# Mutating a minibinder against a beta/gamma crystallin domain protein

The target is a beta/gamma crystallin 'Greek key' domain-containing protein from Actinopteri.

Target sequence: MELFEGADFADQCVEVCEDVPFLQGRGLTKNCINSLKVYGDGAWVLYEEPNFRGRMYIVERGDYSSHVEWQAQNPNIQSIRRVVNYF

Starting binder sequence: SDEEKIRQLLRLIKSYYKMVKASGKPEPREEFIRVYEKYSKKIQGKSYKEIIEILILMILKLRRIIRKIQ

Predicted structure:
């Protein structure tokens, strides 16, 4: 999965292949994720707070050009994890 | 808390059902109910953490029904 700070896949990005309890420790400069691309057949859960806490959003394979695309009112994402047992 | 996460997931499921009812289409509504019943049976006897994962899987299935309406 690729996470972008800007909308429409712009600005700084980070590629993740595993659960990340603190995204901003991975080279992002802001707490904001405004677009993302999910590769493969898996699904992921995005969390507004570190350590898989706070409001959650579920994303699956595809491109999300803005945080509105995953039904979020703000772009604050600080942790992510894979959906367990998703086939 | 795990209880709060479960409430959030249940609110999302409820919002999907409202969308299905608003469509006025009987086939998506019947499919929604079948998915809901199937996953609800899996919740019995599970921990809060296991329930969260079951609800996430249910939401992923229900979202496919929602896409057919939109």
């Amino acid at each position: 999965m690729e996470l972008f700070e800007g909308a429409d896949f712009a600005d700084q990005c980070v590629e993740v292949c595993e659960d990340v309890p603190f995204l901003q420790g991975r080279g992002l400069t802001k707490n904001c994720i405004n677009s993302l691309k999910v590769y493969g057949d898996g699904a992921w859960v995005l969390y507004e707070e570190p350590n898989f806490r706070g409001r959650m959003y579920i994303v699956e394979r595809g491109d999300y050009s803005s945080h509105v695309e995953w039904q979020a009112q703000n772009p604050n994402i600080q942790s992510i994890r894979r959906v367990v047992n998703y086939f | 808390s795990d209880e709060e996460k479960i409430r959030q997931l249940l609110r999302l499921i409820k919002s999907y059902y409202k969308m299905v009812k608003a469509s006025g289409k009987p086939e998506p509504r019947e499919e929604f109910i079948r998915v809901y019943e199937k996953y609800s049976k899996k919740i019995q006897g599970k921990s809060y953490k296991e329930i969260i994962e079951i609800l996430i899987l249910m939401i992923l299935k229900l979202r496919r029904i929602i896409r057919k309406i939109q």

Every structure and outcome here is a computer prediction, and none is measured in an experiment.

## Round 1: L9->R

Q: What happens when L9, in the binder's first helix, becomes arginine?

A: The variant is predicted to bind far worse than the starting design, which remains the baseline. L9 rests against the target's M56, and with arginine there the binder finds no reliable placement. A charged group is probably a poor substitute for leucine beside a greasy methionine.

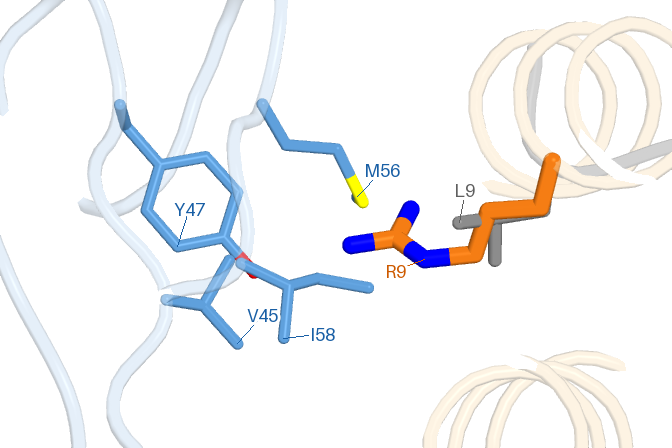
L9->R laid onto the baseline pose near target V45, Y47, M56 and I58, with the old side chain gray, the new one orange and target residues blue. Throughout, dashed lines are the polar contacts of just the one model drawn; the text follows the consensus of the predictions, so the two can differ.

## Round 2: K5->Q

Q: How does glutamine compare with the binder's K5, a turn earlier on that helix?

A: It scores far above the baseline, and K5->Q is carried forward. Lysine lies against target M56 and hydrogen-bonds to the backbone of target F52. Glutamine keeps both interactions and also bonds to the backbone of target G54. Its neutral amide can both donate and accept hydrogen bonds, which may suit the exposed backbone of this loop.

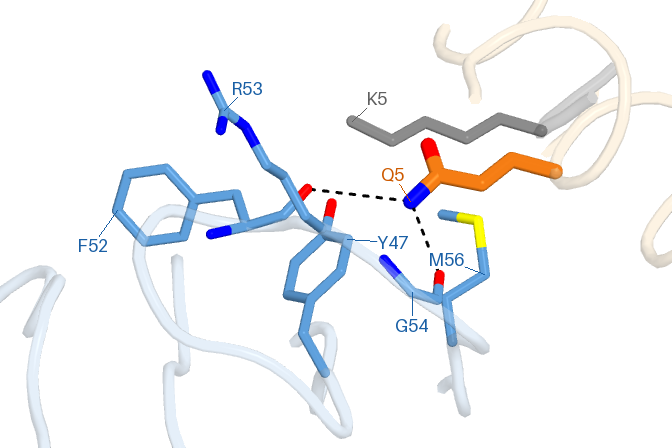
K5->Q beside target F52, G54 and M56.

## Round 3: I56->Q and R64->E

Q: What if the binder's third helix takes both I56->Q and R64->E?

A: The pair ranks far worse and is dropped. In the baseline, I56 sits against the target's hydrophobic M56, I58 and V83, while R64 forms a salt bridge with target E60 and a hydrogen bond with target Y86. The variant has no dependable pose. A polar group on the hydrophobic patch could be responsible, as could a negative charge near target E60.

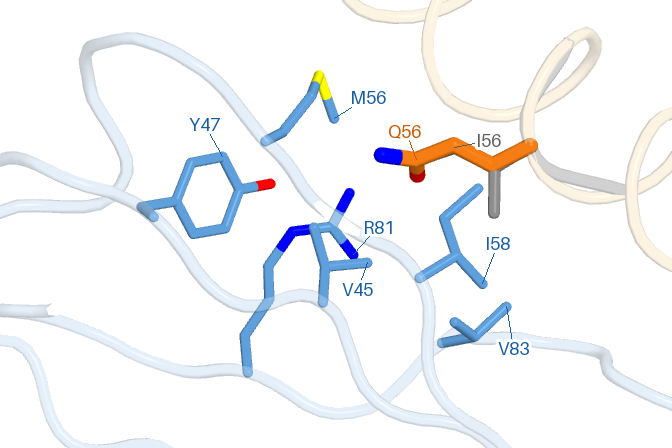
I56->Q laid onto the baseline pose near target M56, I58 and V83.

## Round 4: K61->N

Q: Does it matter if K61, on the binder's third helix, becomes asparagine?

A: The design ranks about level, so the baseline stays. K61 only grazes target F87, and the shorter asparagine makes no lasting contact. That glancing touch seems to contribute little.

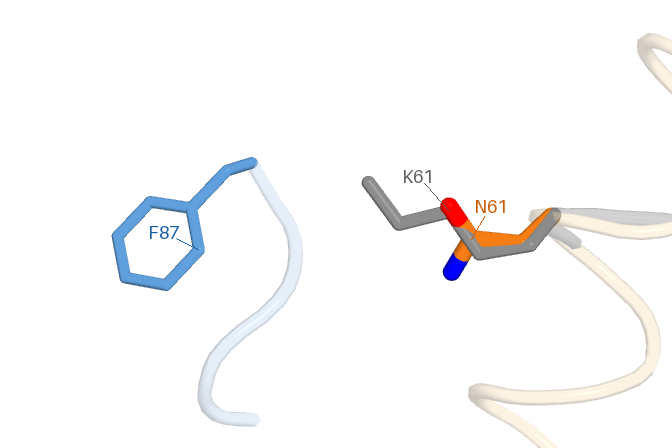
K61->N near target F87.

## Round 5: Q5->R

Q: How does the binder fare with arginine in place of Q5?

A: It is a far poorer predicted binder, and glutamine stays. Arginine keeps the backbone bonds to target F52 and G54, still touches target M56, and even reaches target Y47. However, the binder's Q8 loses its packing against target R55 and M56 and its bond to the M56 backbone. The bulkier side chain may make its own contacts at its neighbor's expense.

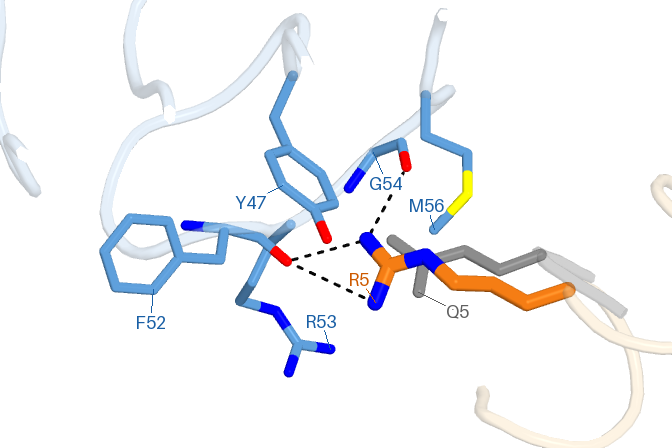
Q5->R among target Y47, F52, G54 and M56.

## Round 6: L57->Q

Q: What does a polar glutamine do at L57 in the binder's third helix?

A: It scores about the same as the baseline and is not kept. Leucine leans on target Y86, whereas glutamine just brushes target V83, V84 and N85. The binder's L60 also loses contact with target I58, V83 and Y86. The contacts don't explain why these losses cost so little.

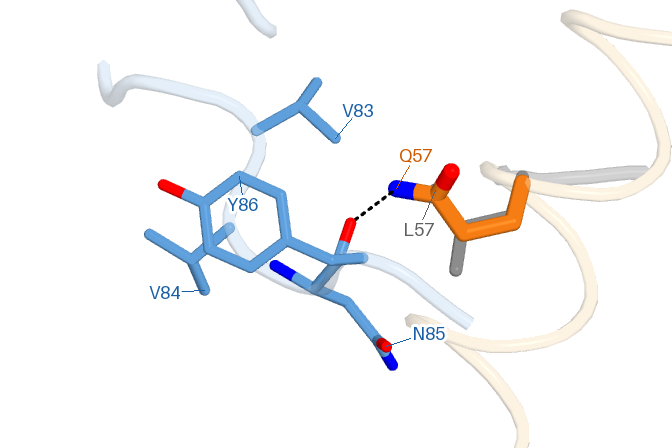
L57->Q beside target V83, V84, N85 and Y86.

## Round 7: I52->G and I56->K

Q: What comes of combining I52->G and I56->K in the binder's third helix?

A: The result ranks far worse, and neither mutation is kept. I52 only skims target M56, but I56 sits on target M56, I58 and V83. With both replaced, no convincing complex emerges. Lysine brings a charge to a hydrophobic surface and glycine tends to weaken helices, so either could contribute.

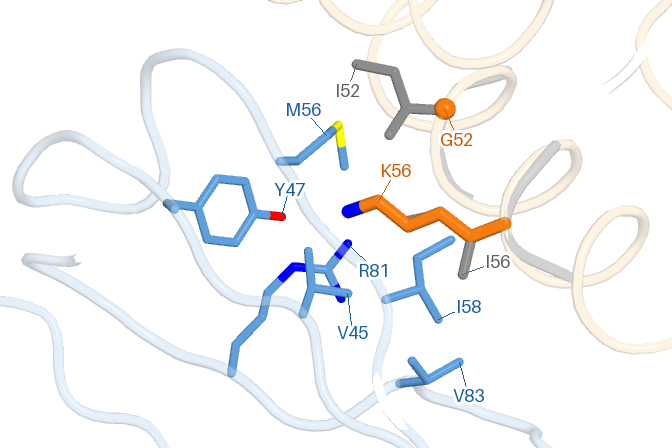
I56->K and I52->G laid onto the baseline pose near target M56, I58 and V83.

## Round 8: L9->F and K61->A

Q: How about L9->F in the binder's first helix, with K61->A in its third?

A: This variant scores far below the baseline and is set aside. L9 normally packs against target M56 and K61 grazes target F87, but the new pose is too uncertain to interpret. Since position 61 tolerates asparagine, phenylalanine is the likelier cause, though it is not tested alone. Along with the arginine result, this suggests that position 9 needs leucine's size as well as its greasiness.

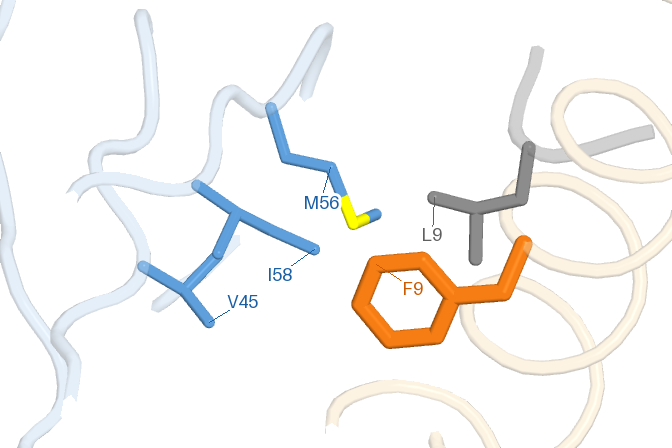
L9->F near target V45, M56 and I58.

## Round 9: Q5->A

Q: What happens when the binder's Q5 is trimmed to alanine?

A: The design is predicted to bind far worse, so Q5 remains. Alanine cannot make glutamine's bonds to the backbone of target F52 and G54, and it hardly reaches target M56. The binder's Q8 and I56 lose their packing on that methionine too. Glutamine seems to offer a useful combination: enough reach to bond with the loop, without the length and charge of lysine or arginine.

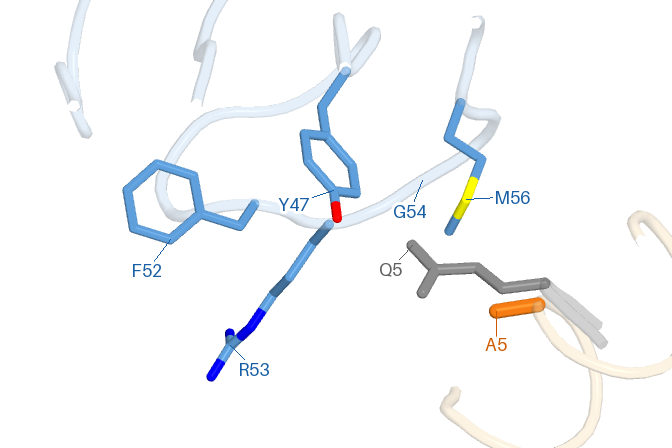
Q5->A near target F52, G54 and M56.

## Round 10: L12->E and K49->A

Q: What is the effect of L12->E in the binder's first helix plus K49->A in its third?

A: The pair is predicted to bind better and becomes the new baseline. Neither position touches the target steadily, before or after, and the binder's R64 loses its hydrogen bond to target Y86, so the contacts don't account for the gain. Both mutations make the binder less positive, which might help near the target's arginines, but neither can be credited alone.

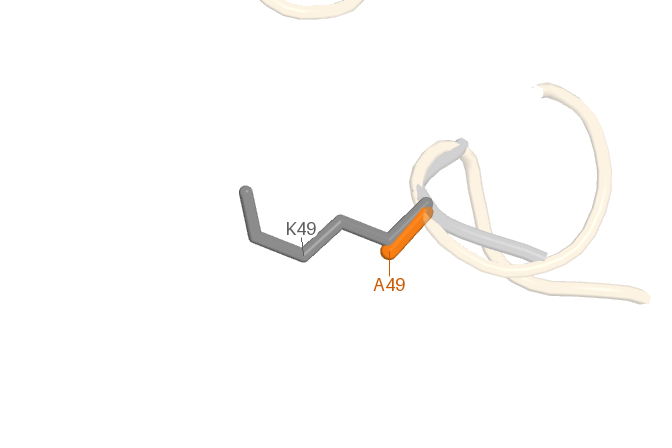
K49->A, with no target residue close enough to be drawn.

## Round 11: I56->E

Q: What does glutamate do at the binder's I56, with nothing else changed?

A: It ranks far worse, and isoleucine stays. The packing against target M56, I58 and V83 gives way to a complex with no trustworthy pose. Covering a carboxylate with nonpolar side chains is costly, because it loses its surrounding water. This single mutation supports the idea that the position needs a hydrophobic residue, which also fits the paired rounds with glutamine and lysine.

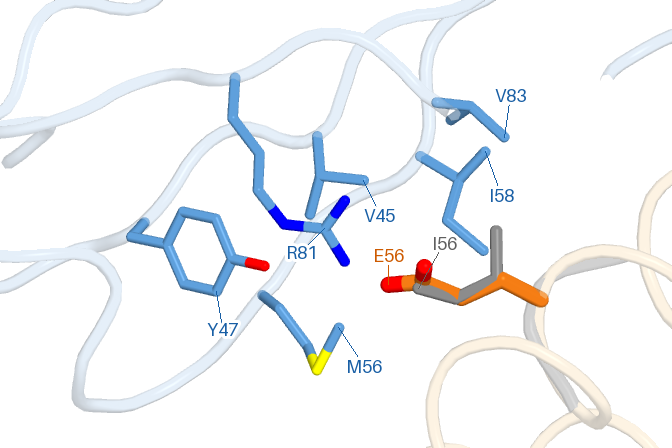
I56->E laid onto the baseline pose near target M56, I58 and V83.

## Round 12: R63->H

Q: How does histidine compare with R63 in the binder's third helix?

A: It makes a far poorer predicted binder and is dropped. R63 lies against target I58, hydrogen-bonds to that residue's backbone and forms a salt bridge with target E60. With histidine, the binder's placement becomes uncertain. Being shorter and mostly uncharged, histidine probably cannot cover all these roles.

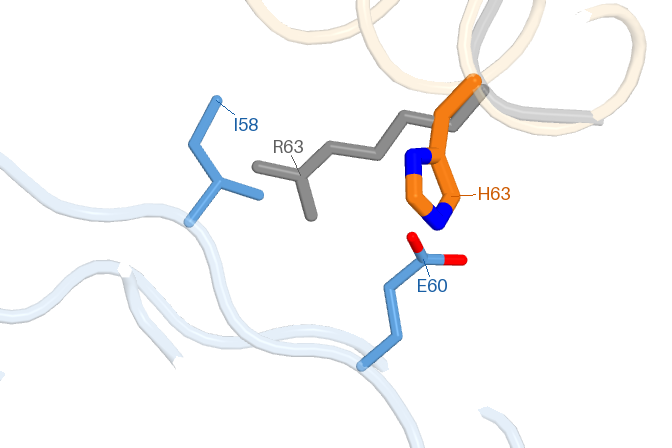
R63->H laid onto the baseline pose near target I58 and E60.

## Round 13: E53->A and R64->Q

Q: What follows from E53->A and R64->Q, both in the binder's third helix?

A: Together they score far below the baseline, which stands. E53 forms a salt bridge with target R81, and in this baseline R64 bonds to the backbone of target F87. Neither replacement holds a steady contact, although the binder's I56 gains one with target V45. The lost polar links plausibly outweigh that extra packing, but their separate shares are unknown.

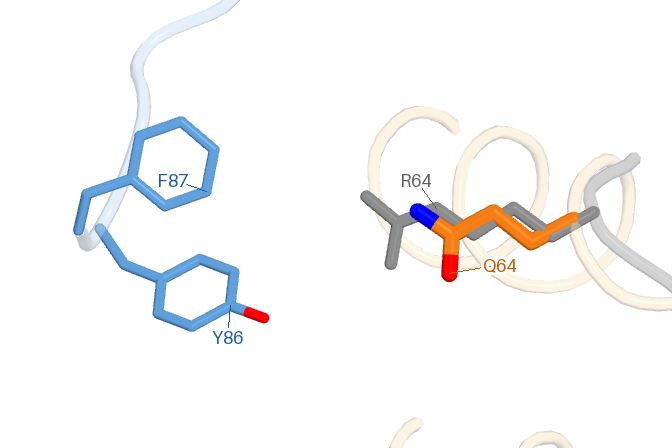
R64->Q near target Y86 and F87.

## Round 14: S15->A

Q: Does alanine in place of S15, in the binder's first helix, make a difference?

A: The variant ranks about the same and is not adopted. Neither residue makes a lasting contact with the target. Alanine generally favors helices more than serine does, but no benefit shows here.

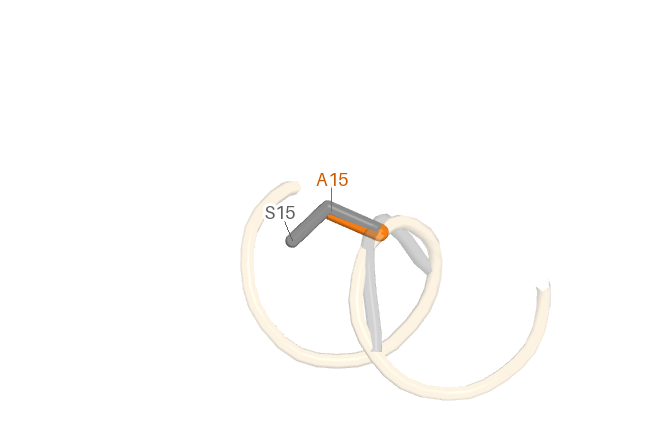
S15->A, with no target residue close enough to be drawn.

## Round 15: R63->Y

Q: What if the binder's R63 becomes tyrosine?

A: The design is predicted to bind far worse, so arginine remains. No reliable pose replaces the one in which R63 engages target I58 and E60. Tyrosine is large and can hydrogen-bond, but it cannot form a salt bridge. Taken with histidine, this suggests the site favors a long, flexible, positive side chain.

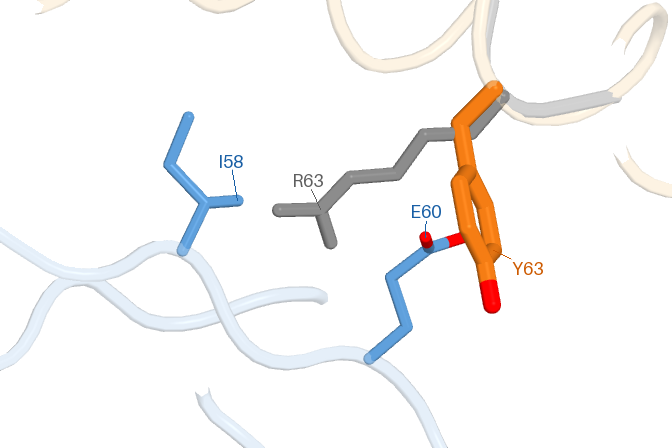
R63->Y laid onto the baseline pose near target I58 and E60.

## Round 16: L57->I

Q: How does the binder respond when L57 becomes isoleucine?

A: It scores roughly level with the baseline, and leucine stays. Both side chains rest against target Y86. Since glutamine is tolerated too, this position seems undemanding.

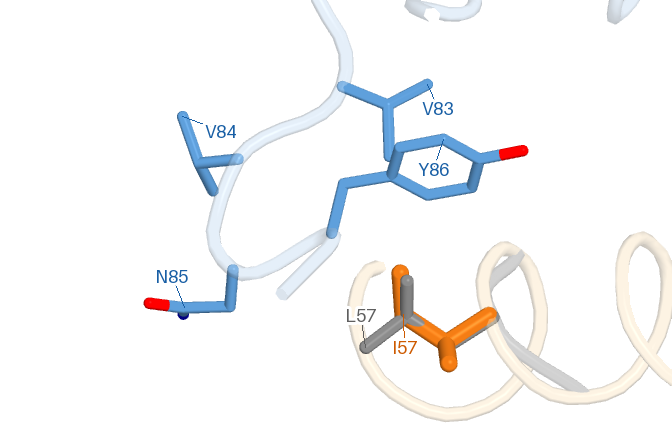
L57->I beside target V83, V84, N85 and Y86.

## What this target wants from a binder

The best design is the one from round 10, carrying K5->Q, L12->E and K49->A. It is predicted to bind far better than the start, with a confidently modelled interface.

Final binder sequence: SDEEQIRQLLREIKSYYKMVKASGKPEPREEFIRVYEKYSKKIQGKSYAEIIEILILMILKLRRIIRKIQ

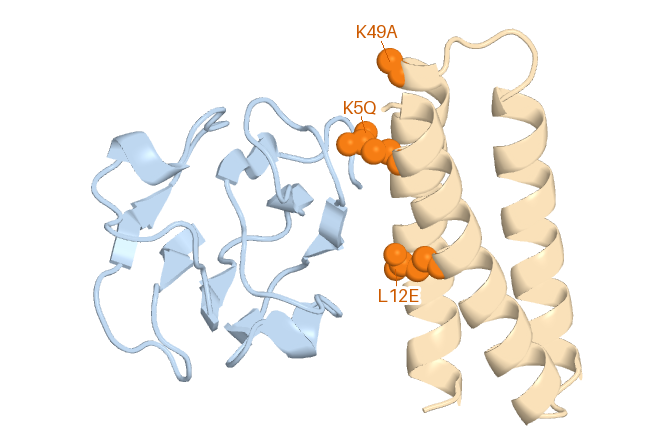
The final complex, with the target pale blue, the binder pale orange and side chains that differ from the start as orange spheres.

The predictions favor a hydrophobic center, with the binder's L9 and I56 covering the target's patch of M56, I58 and V83. Binder I59 and L60 also pack on target I58, though neither is mutated here.

Around that center, they favor well-matched polar side chains. Binder position 5 does best with glutamine, bonding to the backbone of target F52 and G54 while leaving binder Q8 in place. Position 63 prefers arginine, which engages target I58 and E60. Binder E53 and R64 are worth keeping, although the evidence concerns losing them together. Positions 15, 57 and 61 tolerate the single mutations tried, and the pairing of E12 with A49 helps without steady target contact.

The predictions argue against charge at binder positions 9 and 56, against lysine, arginine or alanine at 5, and against histidine or tyrosine at 63. Less directly, they also discourage a bulky ring at 9 and a neutral polar side chain at 56.